The target is a MurR/RpiR family transcriptional regulator from Bacillaceae.

Target sequence: MSKPLFNIPYNTFERLSDTERYLLTYIHDHLDEIATMSIVTLSERAAVSTATVVRLMKKIGFKGYTSFKYKLEQDKQMIDKEGSLSDIGNEIKQALQKNEEEVRRTIQLQSIGQIEDAVQKMHDAKKIYIFARGFSQMIAKEMAVKLQVLDKTCEMHDDPNIIRIKSQKMHHDTDLAIFISLNGETKELVEACQNLSIRQVTTITLTTK

Starting minibinder: MDKKKKKNKHVVFSAPPGKKFKIFAVKLFELLLSLLEKIGKKNKKKKKKKNKKEYKKFLKKLKEELIFFLNF

Modelled complex:
């Protein structure tokens, strides 16, 4: 289990062939042994061609298998140095790893249907409004920029008065509201969400509750 | 598109509390935007051909890839 492999973007992952996905899974499951494997040995044990190994490495951002092994060894040395510092240092590192694993599991628990539904709603909307307060403002701003890169018409709002005004003017048949609420208790976001629900405006909500 | 899905106006994602919320939100939206980009590109081609059967096959494949990615 390696952090670089878990950070593979979905766009990269979806471009992998079935054989390349199998090989990626094999490498992940045998990560401890990879440092000692030549490309020929890996090819034989995973039952793939060496060309497949090279193609996978290039697709996930390496010049070849040797470059991948170097990065893997570099990451291992970094982990070993941190692990030898102190018991407190190890406890902090383990807590960070638990947080990442819990996030991954929580995403896995999300219904595929919910993800498909949200994407379809974002695709179908003529205009997208993103409402967020507090720490969620940075996430909302980044999302708005990325939506504009995809040629979506969108606005991001974090002012309570503007959120209220916009929620009263949105159109039920063309508009989408996205709420990002850390606590789910921000009064102006709850009020706006209730107003939009009554008006039958499509919403996507990300919240703790 | 399924008529039941068109009538469902609201989607709620339940995120973990605290510091993990930001990590969850970023990863979830990256996935949503990646899928949105793919659907947008396919729909431009579909407008030219208007082939609903091919579009449904594309969505099924995308769903299968998503399931595999989330379980890896």
């Amino acid at each position: 289990m390696s952090k670089p492999l878990f950070n593979i973007p979905y766009n990269t992952f979806e471009r992998l062939s079935d054989t390349e996905r199998y090989l990626l899974t094999y490498i992940h499951d045998h990560l401890d042994e990879i440092a000692t494997m030549s490309i020929v040995t890996l090819s034989e044990r995973a039952a793939v061609s060496t060309a497949t190994v090279v193609r996978l490495m290039k697709k996930i951002g390496f010049k070849g298998y040797t470059s991948f092994k170097y990065k893997l060894e570099q990451d291992k040395q970094m982990i070993d140095k941190e692990g030898s510092l102190s018991d407190i240092g190890n406890e902090i590192k383990q807590a960070l790893q638990k947080n990442e694993e819990e996030v991954r599991r929580t995403i896995q628990l999300q219904s595929i249907g919910q993800i498909e539904d949200a994407v379809q709603k974002m695709h179908d909307a003529k205009k997208i409004y993103i409402f967020a307060r507090g720490f969620s403002q940075m996430i909302a701003k980044e999302m708005a920029v990325k939506l504009q890169v995809l040629d979506k018409t969108c606005e991001m709002h974090d002012d309570p008065n503007i959120i209220r005004i916009k929620s009263q003017k949105m159109h039920h048949d063309t508009d989408l509201a996205i709420f990002i609420s850390l606590n789910g208790e921000t009064k102006e976001l709850v009020e706006a969400c209730q107003n939009l629900s009554i008006r039958q405006v499509t919403t996507i909500t990300l919240t703790t509750k | 598109m399924d008529k039941k899905k068109k009538k469902n106006k609201h989607v709620v994602f339940s995120a973990p509390p605290g510091k993990k919320f930001k990590i969850f939100a970023v990863k979830l939206f990256e996935l949503l935007l990646s899928l949105l980009e793919k659907i947008g590109k396919k729909n431009k081609k579909k407008k030219k051909k208007k082939n609903k059967k091919e579009y449904k096959k594309f969505l099924k494949k995308l769903k299968e890839e998503l399931i595999f990615f989330l379980n890896f």

None of these binders has been made or assayed, so every structure and binding effect described here is a prediction.

## Step 1: N51L

N51L makes predicted binding stronger, and this design becomes the parent, the best so far and the basis for the next change. N51, in the binder's third helix, has no stable contact with the target, whereas leucine rests against target I112 and E116. The binder also shifts, and its Y55 gains hydrogen bonds to the backbone of target Q110 and S111. Covering the nonpolar I112 with leucine probably helps, though the shift may contribute too.

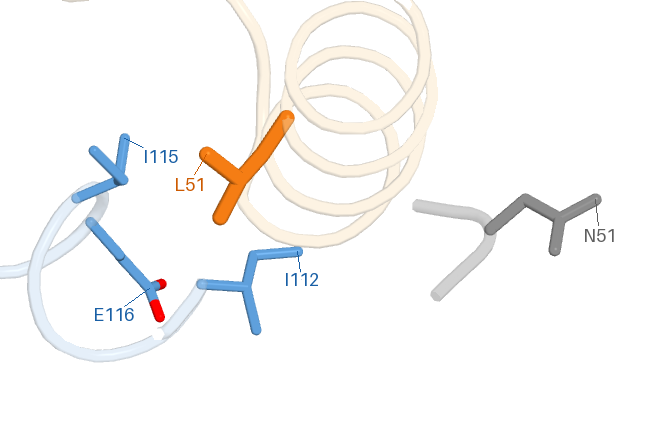
N51L with the old binder overlaid on the new pose, showing the old side chain in gray, the new one in orange and target I112, I115 and E116 in blue. Each close-up shows one of several predicted models, with close polar atoms joined by dashes; the text follows the consensus of the predictions, so the two can differ.

## Step 2: K27P

With K27P, computed binding goes down, so the parent stays. Neither residue at this position holds a contact with the target. Proline lacks the backbone NH that a helix needs, so a likely cause is distortion of the binder's second helix, which carries much of the interface.

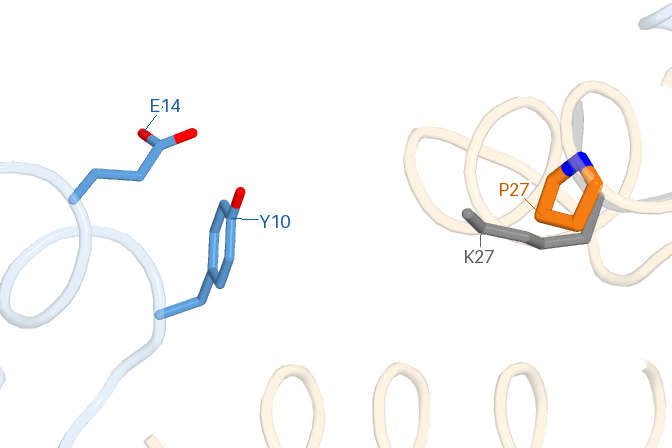
K27P, shown with target Y10 and E14.

## Step 3: F13I + E65D

F13I + E65D raises computed binding, and both changes are carried forward. On the binder's strand, I13 keeps the backbone hydrogen bonds to target T205 and T207 and the contact with L206, but gives up the ring's packing against Q114, I115, A118 and I204. Next to it, binder S14 gains contacts with target L109 and Q110, and binder A15 with target L206. In the third helix, D65 forms a salt bridge with target R21, which E65 only grazes in the parent. A better seated strand, the charge pair or both could explain the gain.

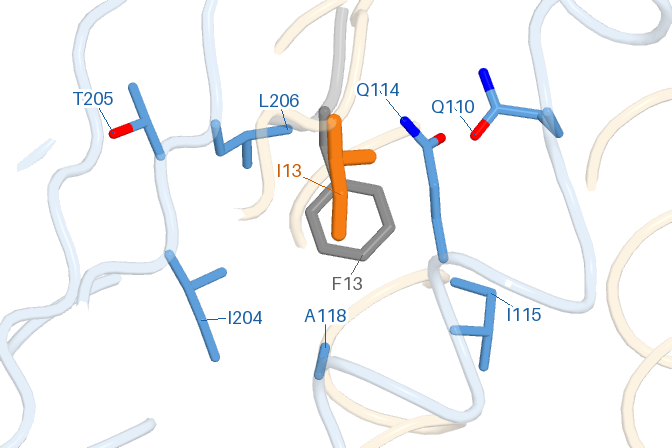
F13I among target Q110, Q114, I115, A118, I204, T205 and L206.

## Step 4: F72N

F72N leaves predicted binding about the same and is not kept. The binder's terminal phenylalanine lies against target F6, I8, L24, T25 and H28, with backbone hydrogen bonds to N7 and I8. Asparagine retains none of this, which suggests that the end of the chain contributes less than its contacts imply.

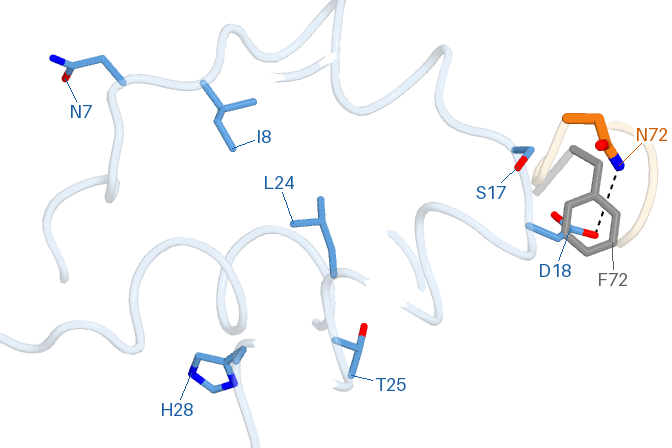
F72N with target N7, I8, S17, D18, L24, T25 and H28.

## Step 5: I13R + L70Q

Predicted binding is much weaker with I13R + L70Q, and the pair is dropped. Binder R13 loses the backbone pairing with target T205 and T207, reaching Q110 and K209 instead, and binder N8 and K9 lose contacts just ahead of the strand. Binder Q70 lets go of target N99. A long, charged side chain at position 13 may unseat the strand, but this step cannot separate the two changes.

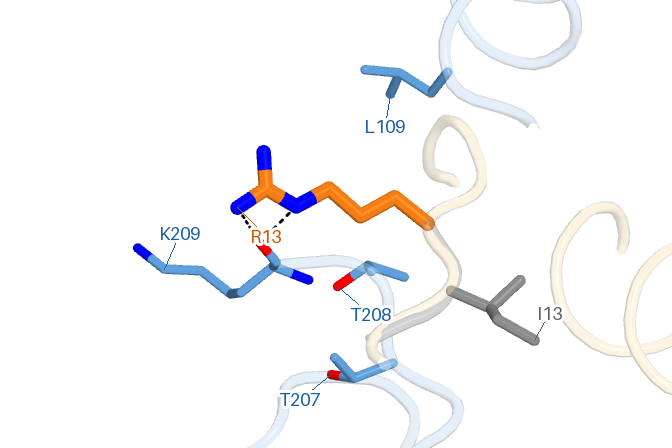
I13R with target L109, T207, T208 and K209, the old binder overlaid on the new pose.

## Step 6: V12I + L62Y

V12I + L62Y sends computed binding sharply down, and neither change is kept. Binder I12 makes the same backbone hydrogen bond to target Q114 as valine. Binder L62 lies against target I107, and tyrosine extends to T106 as well, while binder Y55 loses target S111 and binder S14 loses target L109. The larger ring may disturb how the third helix sits, although the extra bulk at position 12 could also be responsible.

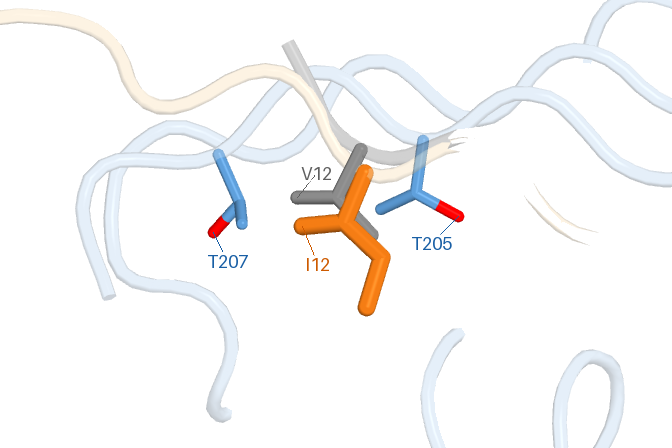
V12I beside target T205 and T207.

## Step 7: K47F

Computed binding goes up with K47F, which joins the parent. K47, in the binder's third helix, makes no lasting target contact, and phenylalanine only brushes target V119. Binder I39 also picks up target Q120. A nonpolar side chain may suit the surroundings of V119 better, but such light contacts do not fully explain the gain.

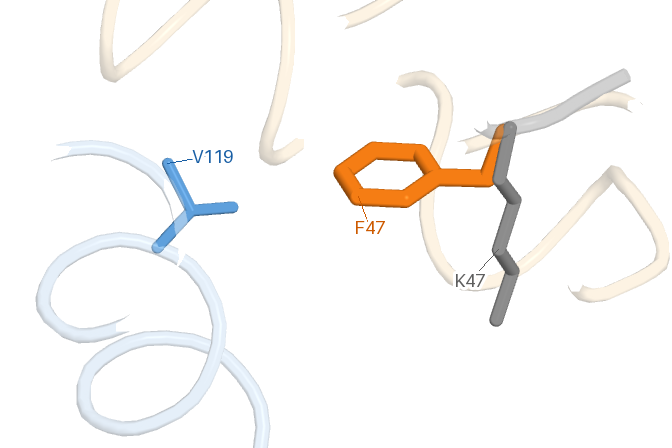
K47F and target V119.

## Step 8: V11I

V11I has no clear effect on predicted binding, so valine stays. Both residues pair with the backbone of target T203 and T205 and lie against Q114, D117 and K121. Isoleucine also reaches target A118 and I204, but valine apparently supplies enough packing already.

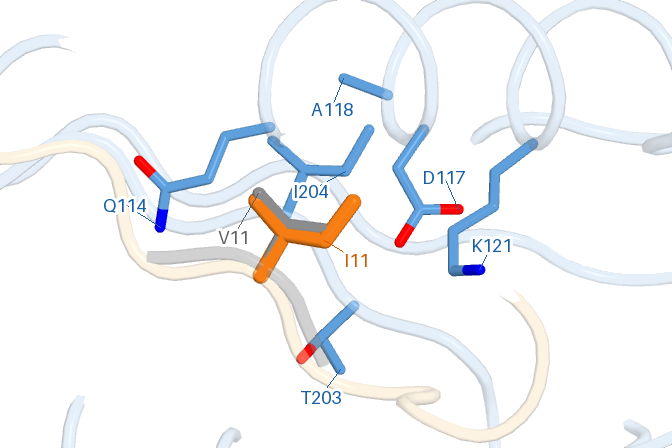
V11I among target Q114, D117, A118, K121, T203 and I204.

## Step 9: K19R

After K19R, computed binding is essentially unchanged, and the parent stands. Binder K19 has no consistent partner on the target, and arginine only skims target P4, N7 and I8. The change preserves the charge and adds almost no interface.

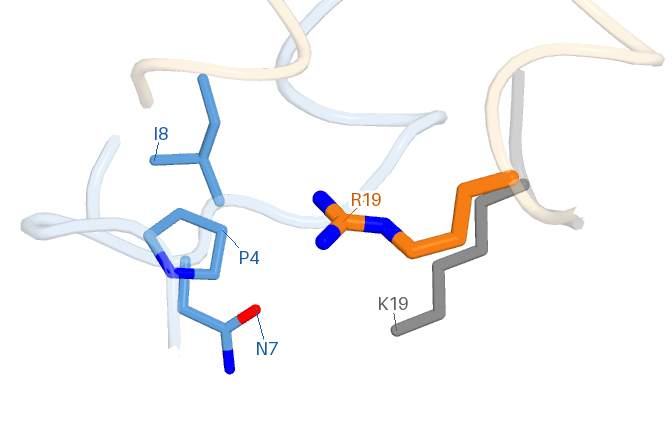
K19R near target P4, N7 and I8.

## Step 10: L70F

L70F gives about the same predicted binding and is set aside. Binder L70 packs against target N99 and hydrogen-bonds to it through its own backbone, while phenylalanine hardly reaches it. Elsewhere, binder K20 gains a hydrogen bond to N99, and some packing against target Y10, F13 and L16 disappears. Either these differences cancel, or the leucine's contact matters little.

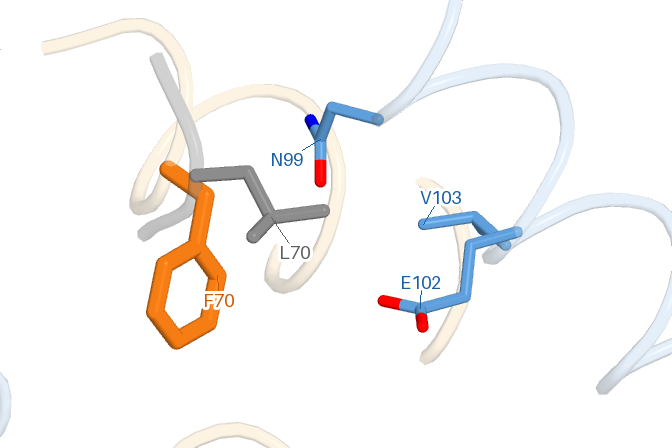
L70F with target N99, E102 and V103.

## Step 11: I13Q + F29H

I13Q + F29H weakens predicted binding, so the parent is retained. Binder Q13 keeps the strand pairing and the contact with target L206, and adds a hydrogen bond to the backbone of target Q114. In the second helix, binder F29 sits in a nonpolar patch formed by target I139, M143, I180 and L206. Histidine loses I180 and L206 and hydrogen-bonds to target K146. The new polar bonds probably do not repay the loss of hydrophobic character, though neither change is tested alone.

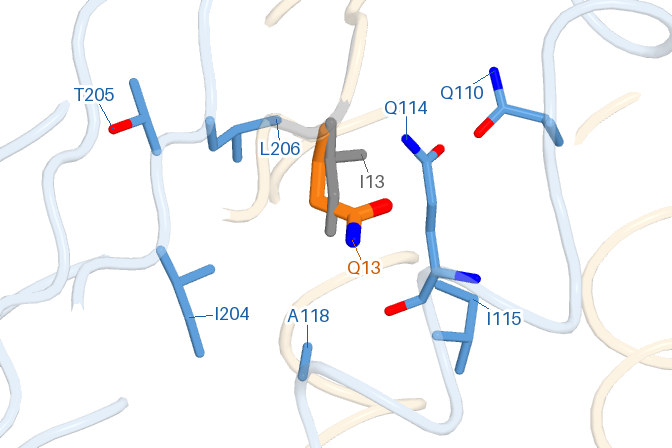
I13Q among target Q110, Q114, I115, A118, I204, T205 and L206.

## Step 12: V26K + L70F

Computed binding holds about level with V26K + L70F, and neither is adopted. Binder V26 has no regular target contact, whereas lysine forms a salt bridge with target E14. Binder F70 again has only a glancing contact with target N99. Since L70F alone is also neutral, the new salt bridge seems to add little, as is common for charge pairs that compete with water.

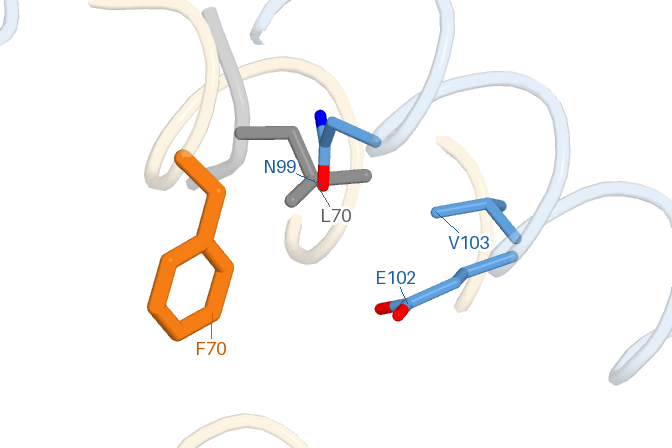
L70F from this pair, shown with target N99, E102 and V103.

## Step 13: M1F + K19R

M1F + K19R makes no appreciable difference to predicted binding, and the parent stays. The binder's first residue does not settle on the target as either methionine or phenylalanine, and binder R19 just grazes target P4 and N7. An added ring presumably offers nothing without a surface to cover.

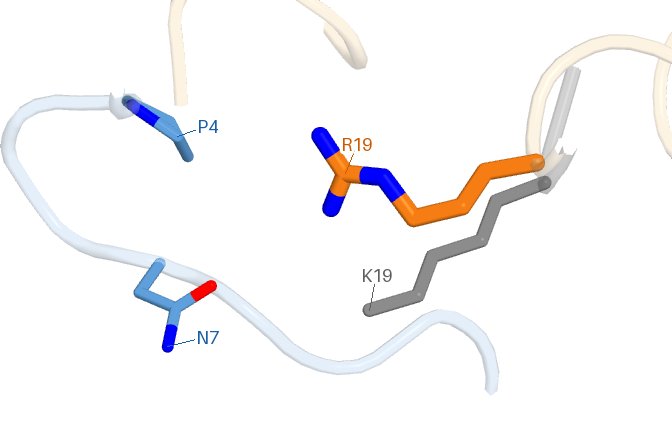
K19R from this pair, with target P4 and N7.

## Step 14: L62R

With L62R, predicted binding is far weaker, and leucine is kept. Binder L62 rests on target I107, but arginine leaves it and makes only faint contact with target E100 and R104. The binder shifts, and its V11, S14 and A15 lose packing against target Q114, L109 and L206, respectively. This single change suggests that a compact nonpolar residue at position 62 helps hold the whole binder in place, which also fits the result with tyrosine in step 6.

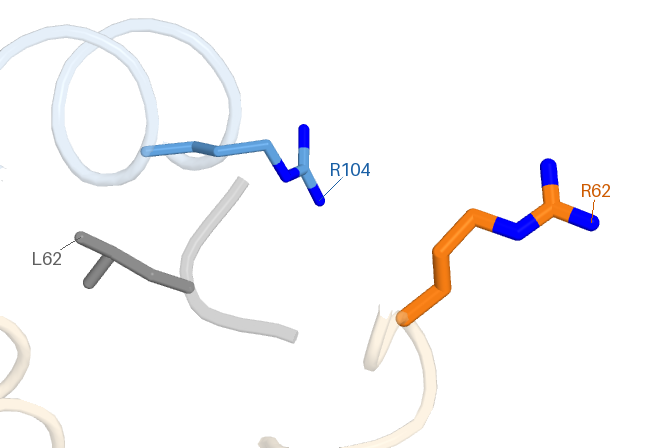
L62R and target R104, with the old binder overlaid on the new pose.

## Step 15: I23T

I23T leaves computed binding roughly where it is and is not carried forward. Binder I23 lies against target Y10 and F13, and the smaller, more polar threonine loses both. Meanwhile, binder K20 gains contacts with target N99 and V103, and binder F24 with target T106. The packing at position 23 appears to be dispensable or easily compensated.

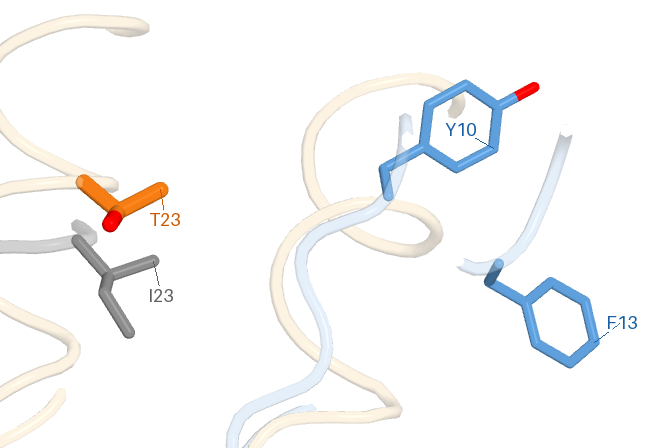
I23T beside target Y10 and F13.

## Final design

The best design is the parent from step 7, carrying F13I + K47F + N51L + E65D. Its predicted binding is much stronger than that of the starting design, and its interface is modelled with confidence.

Final sequence: MDKKKKKNKHVVISAPPGKKFKIFAVKLFELLLSLLEKIGKKNKKKFKKKLKKEYKKFLKKLKEDLIFFLNF

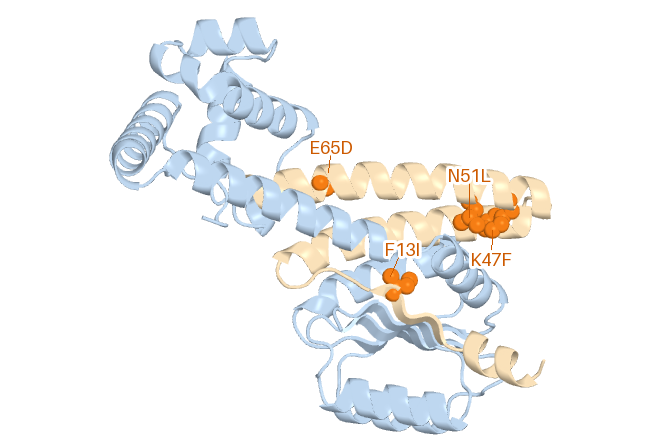
The final complex, with the target in pale blue, the binder in pale orange and the side chains that differ from the start as orange spheres.

## What this target wants from a binder

The predictions favor a binder whose residues 9 to 15 pair, backbone to backbone, with target T203, T205 and T207. Valine or isoleucine serves at binder position 11. Isoleucine is favored at 13, although its gain comes together with D65 and that residue's salt bridge to target R21.

The modelled second helix supplies a broad hydrophobic face. Binder F21 and F29 cover the patch around target I180 and L206, while binder L32 and L36 meet target M122. On the third helix, the predictions favor leucine at 51 against target I112, leucine at 62 against target I107 and phenylalanine over lysine at 47, with binder Y55 bonding to the target backbone at Q110 to I112.

The changes most clearly to avoid are proline at binder position 27 and arginine at 62. I13R + L70Q, V12I + L62Y and I13Q + F29H also lower computed binding, which argues for caution with polar or bulky replacements at the nonpolar contacts. The changes tried at binder positions 1, 19, 23, 26 and 72 leave predicted binding about the same, so the predictions put more weight on the strand pairing and on well-fitted hydrophobic side chains along the helices.